Designing a minibinder for a DUF4174 protein from Christiangramia

A tryptophan, with its broad aromatic ring, sits in a loop of the target, a DUF4174 domain-containing protein from Christiangramia. Every structure and outcome here is computed, and none comes from a binding experiment.

The target sequence, possibly one domain of the protein: MKKLLIFVLTLITYSTMTSQSIADFQWKNRLIVVFTDSINSQKFQEQLELFKNEMDGFNDRKLKLIHHLPHKKQIVLPEVSEWQDSSFYKKNKKKKAADFEVILIGLDGGVKLRQYRLVETKEIFDLIDSMPMRQSEIRENN

The starting binder, 64 residues long: EEEEEEEEFMAFLKFMRALMEAMQSQGYSQKEIRRAHKKYLKMFRKYLRERNGSGSAEALEYLF

The two are predicted to dock like this:
Amino acid sequence: MKKLLIFVLTLITYSTMTSQSIADFQWKNRLIVVFTDSINSQKFQEQLELFKNEMDGFNDRKLKLIHHLPHKKQIVLPEVSEWQDSSFYKKNKKKKAADFEVILIGLDGGVKLRQYRLVETKEIFDLIDSMPMRQSEIRENN
Amino acid sequence: EEEEEEEEFMAFLKFMRALMEAMQSQGYSQKEIRRAHKKYLKMFRKYLRERNGSGSAEALEYLF
């Protein structure tokens, strides 16, 4: 029984990670999605550096970081996932000719920020912190 | 009194979010979740208007 239960829990976990769509995060997490044509692009690497060492701020805001190539996505914060097939890029990248795009998706699934330039962590956190639901979360923890 | 109203506002937000999250986790269809969201958002719009004056579409968009 324990062996089967552990096996089932492992299967559920892996299945969730391998088949998890961005829609599965709605009402659970806020998302930052960084769209790039190549993981080696300088602008993309600069954006990664800006988010470096911000895990506590991301976790406090239930904010996941997602890297998105044209056909694949990877969750990076709080834990790095394997790359997964994804059509989200084609459906949600507004400007296909742009080689770089960053969006913030709120808990309700709505796009709250869309930029085609590097985005400072402070800009993202300030926007989230201005939202009434975020303010309610802060009151709960304090 | 103002503190009390703010607490009610925050409680309603928490309730809405918790309900939507529960429906998502329980496997309700996206159509059902959208319907519930619209229902409670309409109620919440009325509440926001009374607290903050006339709300804009942007203000409502940034609740969550």
């Amino acid at each position: 029984m324990k062996k089967l239960l552990i096996f089932v829990l492992t299967l559920i976990t892996y299945s969730t990670m391998t088949s998890q769509s961005i829609a599965d995060f709605q009402w659970k997490n806020r998302l930052i999605v960084v769209f790039t044509d190549s993981i080696n692009s300088q602008k993309f690497q600069e954006q990664l550096e800006l988010f470096k060492n911000e895990m506590d701020g991301f976790n406090d805001r239930k904010l996941k970081l997602i890297h998105h190539l044209p056909h694949k996505k990877q969750i990076v914060l709080p834990e790095v996932s394997e790359w997964q097939d994804s059509s989200f890029y084609k459906k949600n990248k507004k400007k296909k000719a742009a080689d770089f795009e960053v969006i913030l998706i709120g808990l309700d699934g709505g796009v709250k920020l869309r930029q085609y330039r590097l985005v400072e962590t402070k800009e993202i956190f300030d926007l989230i912190d201005s939202m009434p639901m975020r303010q309610s979360e802060i009151r709960e923890n304090n | 009194e103002e503190e009390e109203e703010e607490e009610e506002f925050m409680a309603f937000l928490k309730f809405m979010r918790a309900l939507m999250e529960a429906m998502q986790s329980q496997g309700y269809s996206q159509k059902e979740i959208r319907r519930a969201h619209k229902k409670y958002l309409k109620m919440f719009r009325k509440y926001l208007r009374e607290r903050n004056g006339s709300g804009s579409a942007e203000a409502l968009e940034y609740l969550f």

That tryptophan is the target's W27. The binder has three helices and a short tail, and each variant is compared with the running best, initially the starting design.

What does F64→I do at the binder's last residue? The variant scores far below the running best. F64 lies against the target's W27, L107, D108 and M133, with a backbone hydrogen bond to L107. With isoleucine no reliable binding pose emerges, suggesting that a branched aliphatic group cannot replace the flat ring.

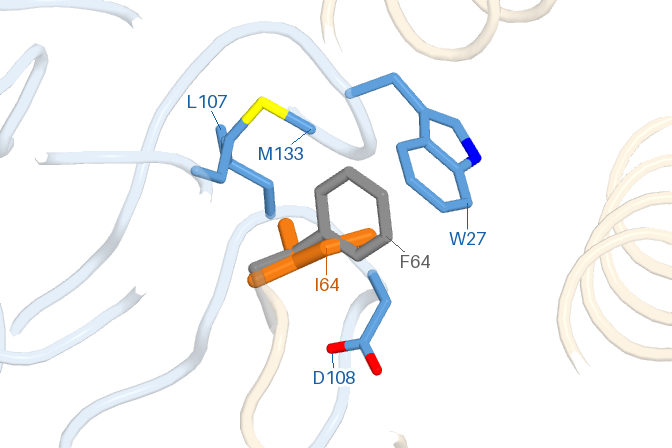
F64→I, with the old side chain gray, the new one orange, and target residues W27, L107, D108 and M133 blue. These views use one predicted model apiece and draw its polar contacts as dashes; the text counts only contacts that most of the models share.

How does Q24→S in the binder's first helix fare? It scores about level with the running best. Glutamine hydrogen-bonds to the backbone of the target's A23, while the shorter serine only grazes Q26 and K28. That bond appears dispensable, and Q24 stays.

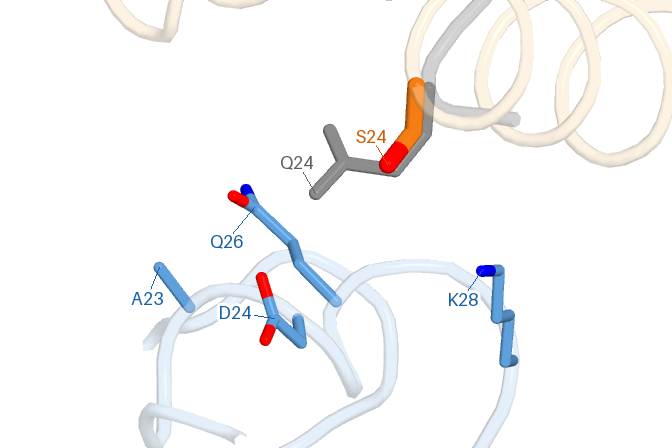
Q24→S beside the target's A23, D24, Q26 and K28.

What follows from E61→K in the third helix? It is predicted to impair binding severely. E61 makes a backbone hydrogen bond to the target's K112, and the variant cannot be placed with confidence. Lysine has the same backbone, so the likelier trouble is a positive charge brought near K112.

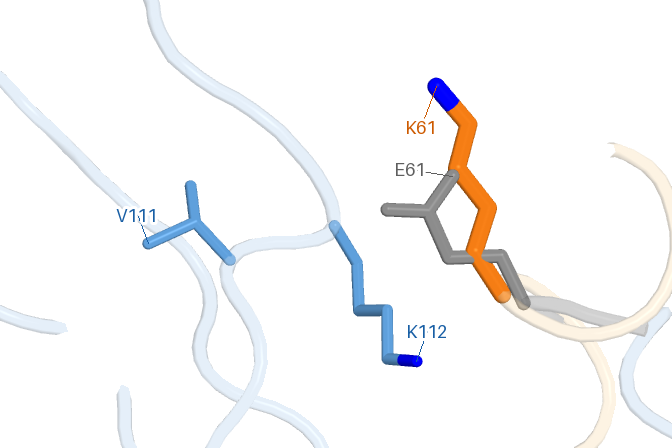
E61→K with the target's V111 and K112.

What about F64→G in the tail? A much weaker binder is expected. Glycine removes the ring that touches the target's W27, L107, D108 and M133, and the pose becomes uncertain. As with isoleucine, an available backbone seems insufficient without the aromatic side chain.

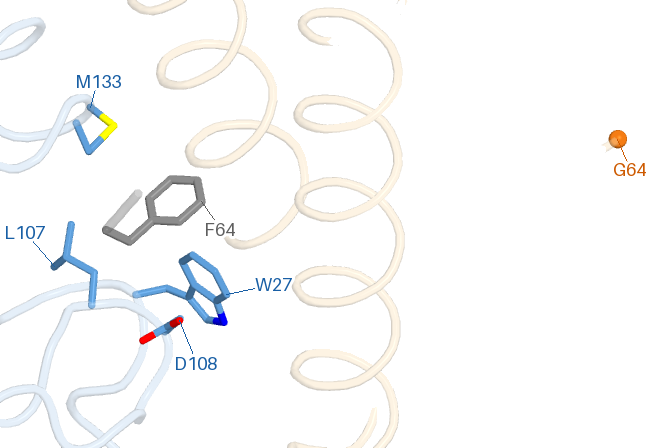
F64→G overlaid on the earlier pose, with the target's W27, L107, D108 and M133.

How does H37→S in the second helix compare? It scores far above the running best and takes its place. Histidine rests against the target's W27 and D108, whereas serine hydrogen-bonds to Q26 and W27. A small polar group plausibly lets the helix settle against this loop. The binder shifts: its E6 reaches the target's S136, and F9 and M10 reach M133. In exchange, L13 leaves P132, R17 leaves M133, and K14 loses its salt bridge to E140.

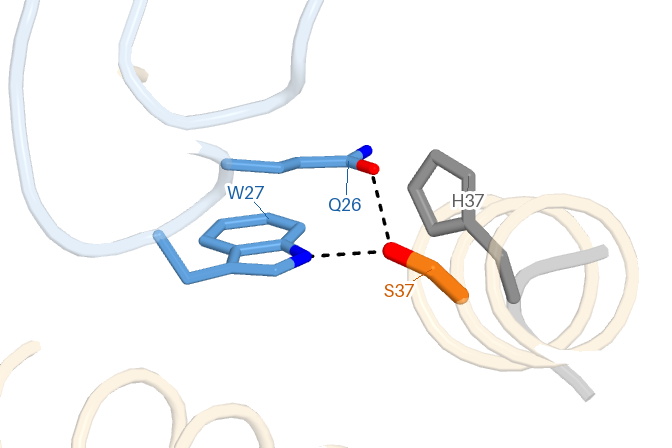
H37→S near the target's Q26 and W27, with the old binder overlaid on the new pose.

With S37 in place, what does L41→K do a turn further along? It is predicted to impair binding greatly. Leucine touches the target's D108; lysine keeps that contact, adds a salt bridge to it and reaches W27. The binder's R45 also moves away from the like-charged K112. These favorable-looking changes do not explain the result, though partly burying a charge may be costly.

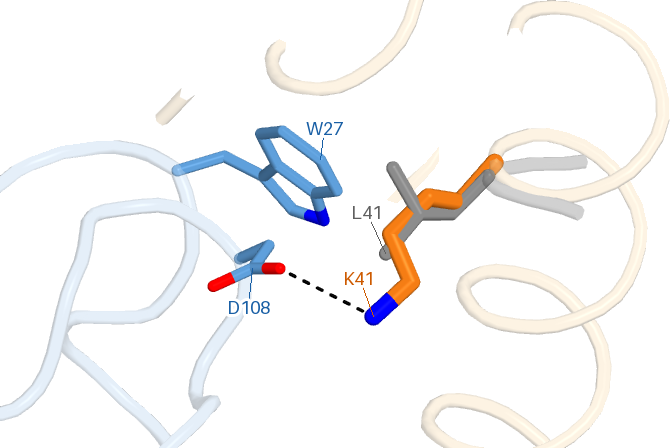
L41→K with the target's W27 and D108.

Where does K14→L in the first helix land? It scores far below the running best. K14 now only brushes the target's E140, yet leucine leaves the complex without a dependable pose. So faint a contact explains little, although longer-range charge attraction may matter.

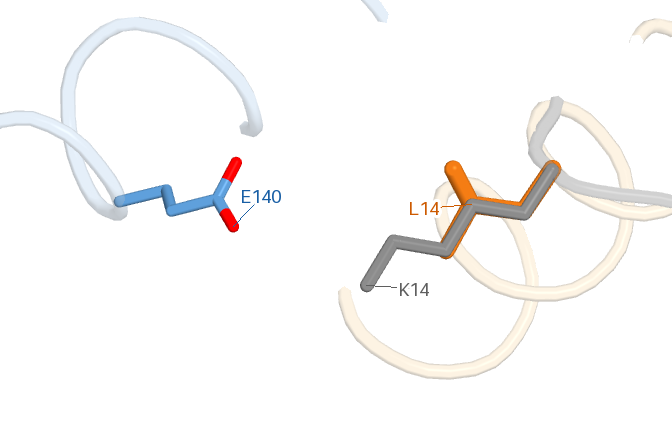
K14→L overlaid on the earlier pose, with the target's E140.

What comes of Q30→I in the second helix? Predicted binding is essentially unchanged. Glutamine skims the target's A23 and D24, and isoleucine skims S21 and A23. This edge of the interface seems indifferent to the swap, and Q30 is retained.

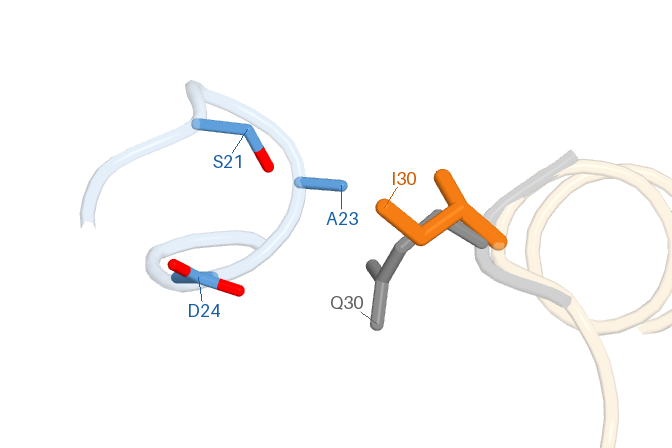
Q30→I near the target's S21, A23 and D24.

How does M16→Y in the first helix turn out? It scores on a par with the running best, so M16 stays. Both side chains lie against the target's W27. The pose shifts, bringing the binder's M10 and L13 onto P132 and giving M10 a backbone hydrogen bond to S136. Meanwhile F9 and M10 leave M133, and E6 leaves S136. The gains and losses apparently balance.

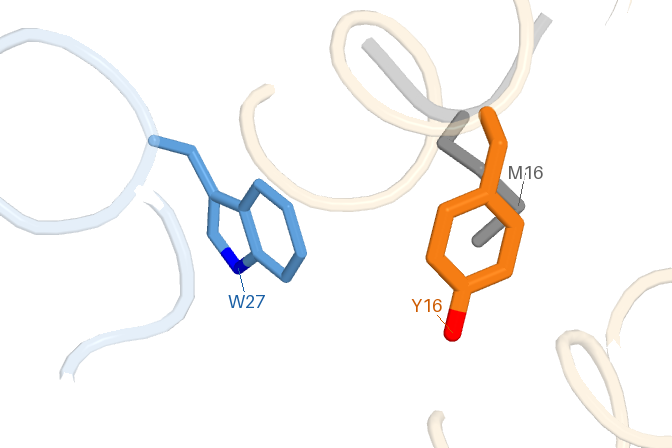
M16→Y beside the target's W27, with the old binder overlaid on the new pose.

What happens with S37→M in the second helix? The variant is expected to be a far weaker binder. Serine hydrogen-bonds to the target's Q26 and W27, while methionine yields no trustworthy pose. It lacks the hydroxyl and probably crowds the loop.

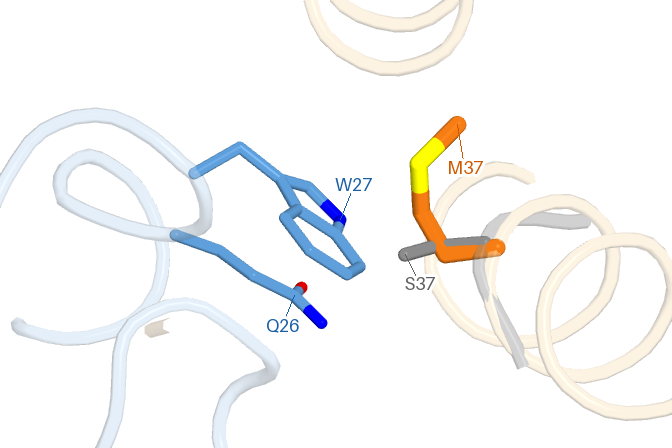
S37→M overlaid on the earlier pose, with the target's Q26 and W27.

And S37→V at the same position? This variant scores far below the running best. Valine touches the target's W27 but makes neither of serine's hydrogen bonds. The binder moves, gaining contacts that include the K14 salt bridge to E140, while E6 loses packing against S136 and R139, and F9 leaves M133. Taken with histidine and methionine, this suggests that position 37 should be both small and polar.

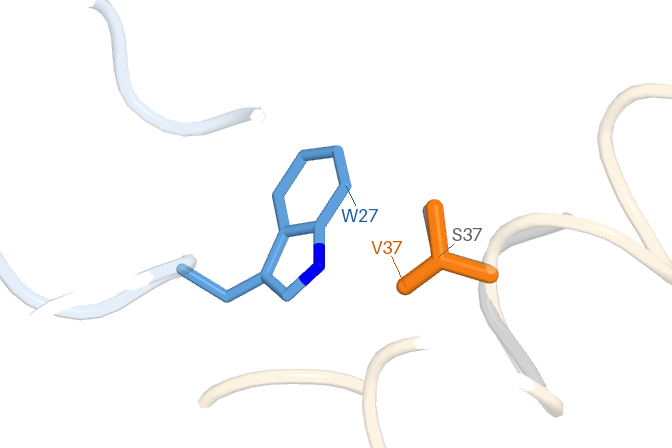
S37→V beside the target's W27, with the old binder overlaid on the new pose.

What is the effect of M20→L in the first helix? It is predicted to impair binding sharply. M20 leans on the target's W27, and with leucine no convincing pose is found. Both are hydrophobic, so shape may be the issue: an unbranched chain can adapt to the ring more freely.

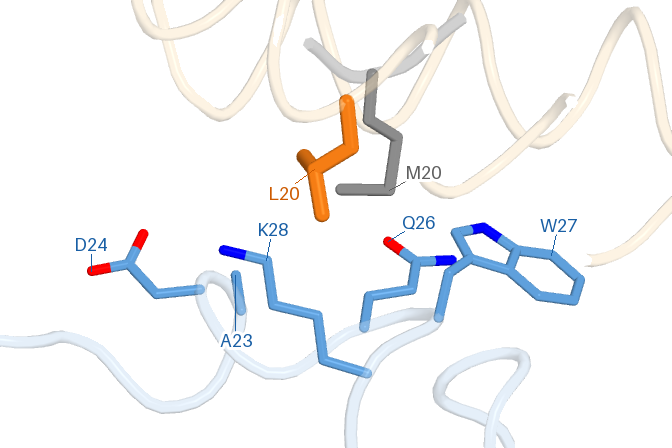
M20→L with the target's A23, D24, Q26, W27 and K28.

How does L63→T in the tail fare? A much weaker binder is expected. Threonine keeps both leucine's contact with the target's P132 and its backbone hydrogen bond to M133, so local contacts do not explain the drop. The pose changes, however: the binder's L13 reaches P132 and R17 reaches E137 and E140, while E6 loses packing against S136 and R139, and F9 leaves M133. Leucine's shape may help position the first helix.

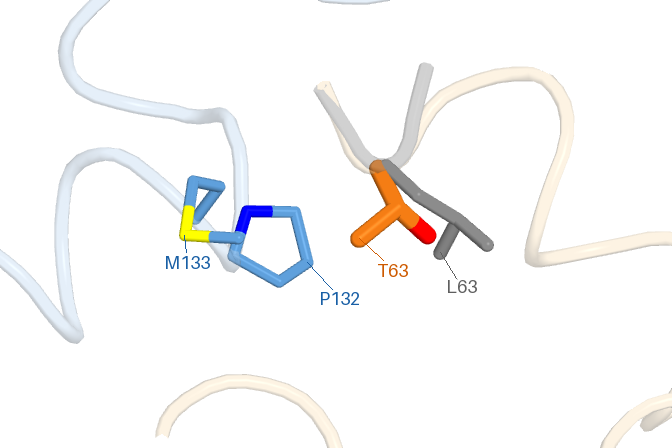
L63→T with the target's P132 and M133.

What does M16→V do in the first helix? It scores far below the running best. Methionine reaches the target's W27, but valine makes no lasting target contact. The binder shifts, and although its L13, K14 and R17 gain partners, F9 comes off P132 and M133, and E6 off S136. Since tyrosine is tolerated, position 16 seems to need enough length to reach W27.

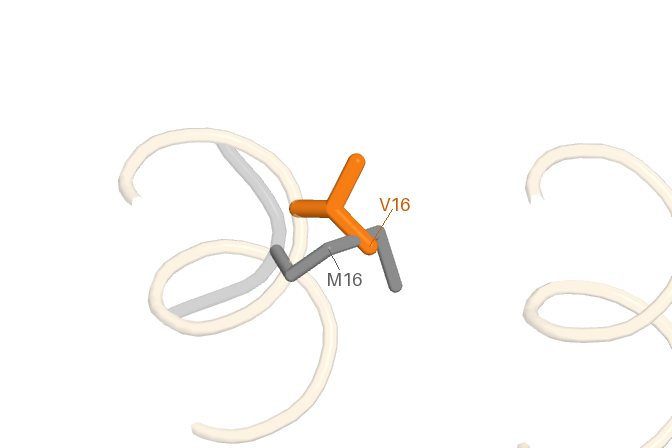
M16→V, with the old binder overlaid on the new pose and no target residue close enough to draw.

How does R17→W, next along that helix, compare? The two designs score about alike, and R17 stays. Either residue touches the target's W27 and hydrogen-bonds to its backbone, so a positive charge seems unnecessary. Elsewhere the binder's Q30 settles against A23, while S37 loses its bond to Q26.

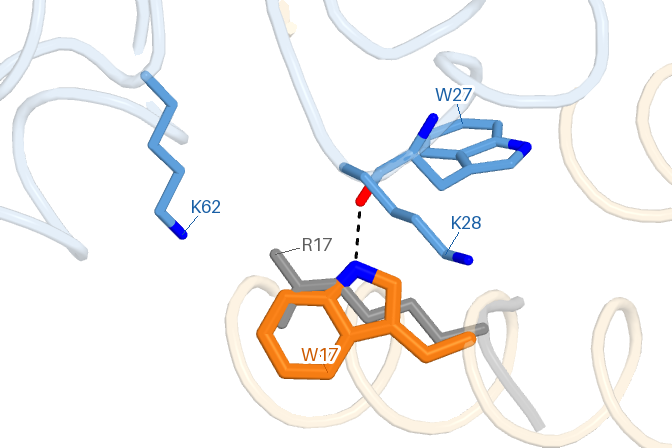
R17→W with the target's W27, K28 and K62.

What results from E6→D, early in the first helix? It is predicted to improve binding and becomes the running best. Aspartate preserves glutamate's salt bridge to the target's R139 and its packing against S136 and R139, and adds a hydrogen bond to S136. The shorter chain probably holds the carboxylate where it can serve both partners. The binder's L63 loses touch with P132.

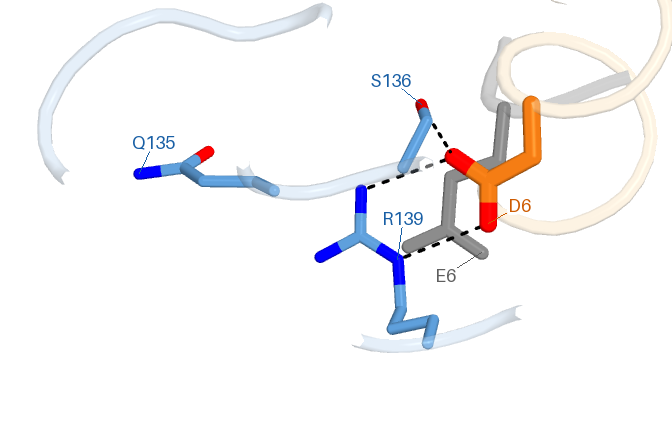
E6→D with the target's Q135, S136 and R139.

With D6 carried forward, what does L63→F do in the tail? It is expected to give a far weaker binder. Phenylalanine keeps the backbone hydrogen bond to the target's M133 and restores contact with P132, so the contacts do not account for the loss. Together with threonine, it suggests a space suited to leucine's size and shape.

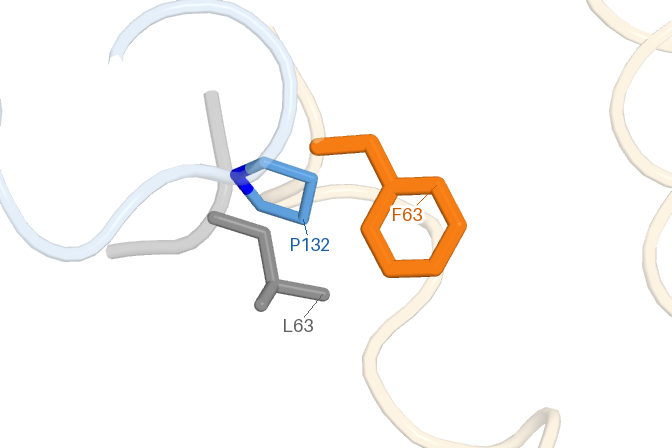
L63→F beside the target's P132.

How does A11→G in the first helix turn out? It scores about even with the running best and is not kept. Neither residue has a persistent target contact, which fits the lack of effect.

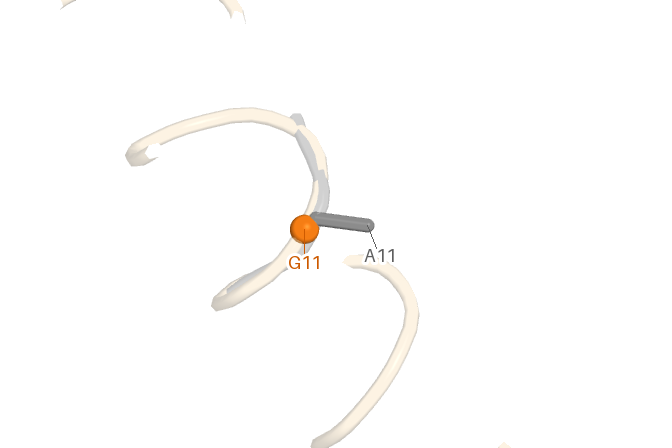
A11→G, with no target residue close enough to draw.

The overall best design carries H37→S and E6→D. It scores far above the start, and its interface is predicted with confidence.

Its sequence is: EEEEEDEEFMAFLKFMRALMEAMQSQGYSQKEIRRASKKYLKMFRKYLRERNGSGSAEALEYLF

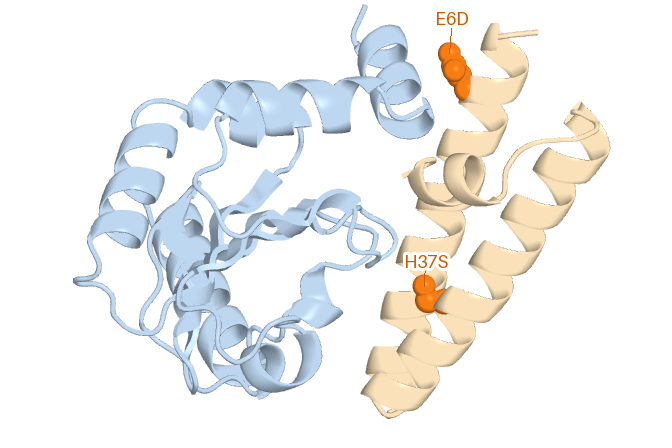
The final complex, with the target pale blue, the binder pale orange and the side chains changed by E6→D and H37→S as orange spheres.

The predictions favor a binder that surrounds the target's W27 with largely hydrophobic side chains, here F12, L13, M16, M20, L41 and F64. They prefer methionine or tyrosine at binder position 16, methionine at 20 and phenylalanine at 64, with a small polar serine at 37 to hydrogen-bond to the target's Q26 and W27. The binder's F9 covers the target's P132 and M133, while L63 and F64 make backbone bonds to M133 and L107. At position 6, a short acidic side chain suits the target's S136 and R139.

The predictions disfavor lysine at binder positions 41 and 61, leucine at 14 and 20, valine at 16, methionine or valine at 37, and each replacement tried at 63 and 64. Positions 11, 17, 24 and 30 tolerate the edits tried. An added contact, even a salt bridge, does not by itself mean stronger predicted binding.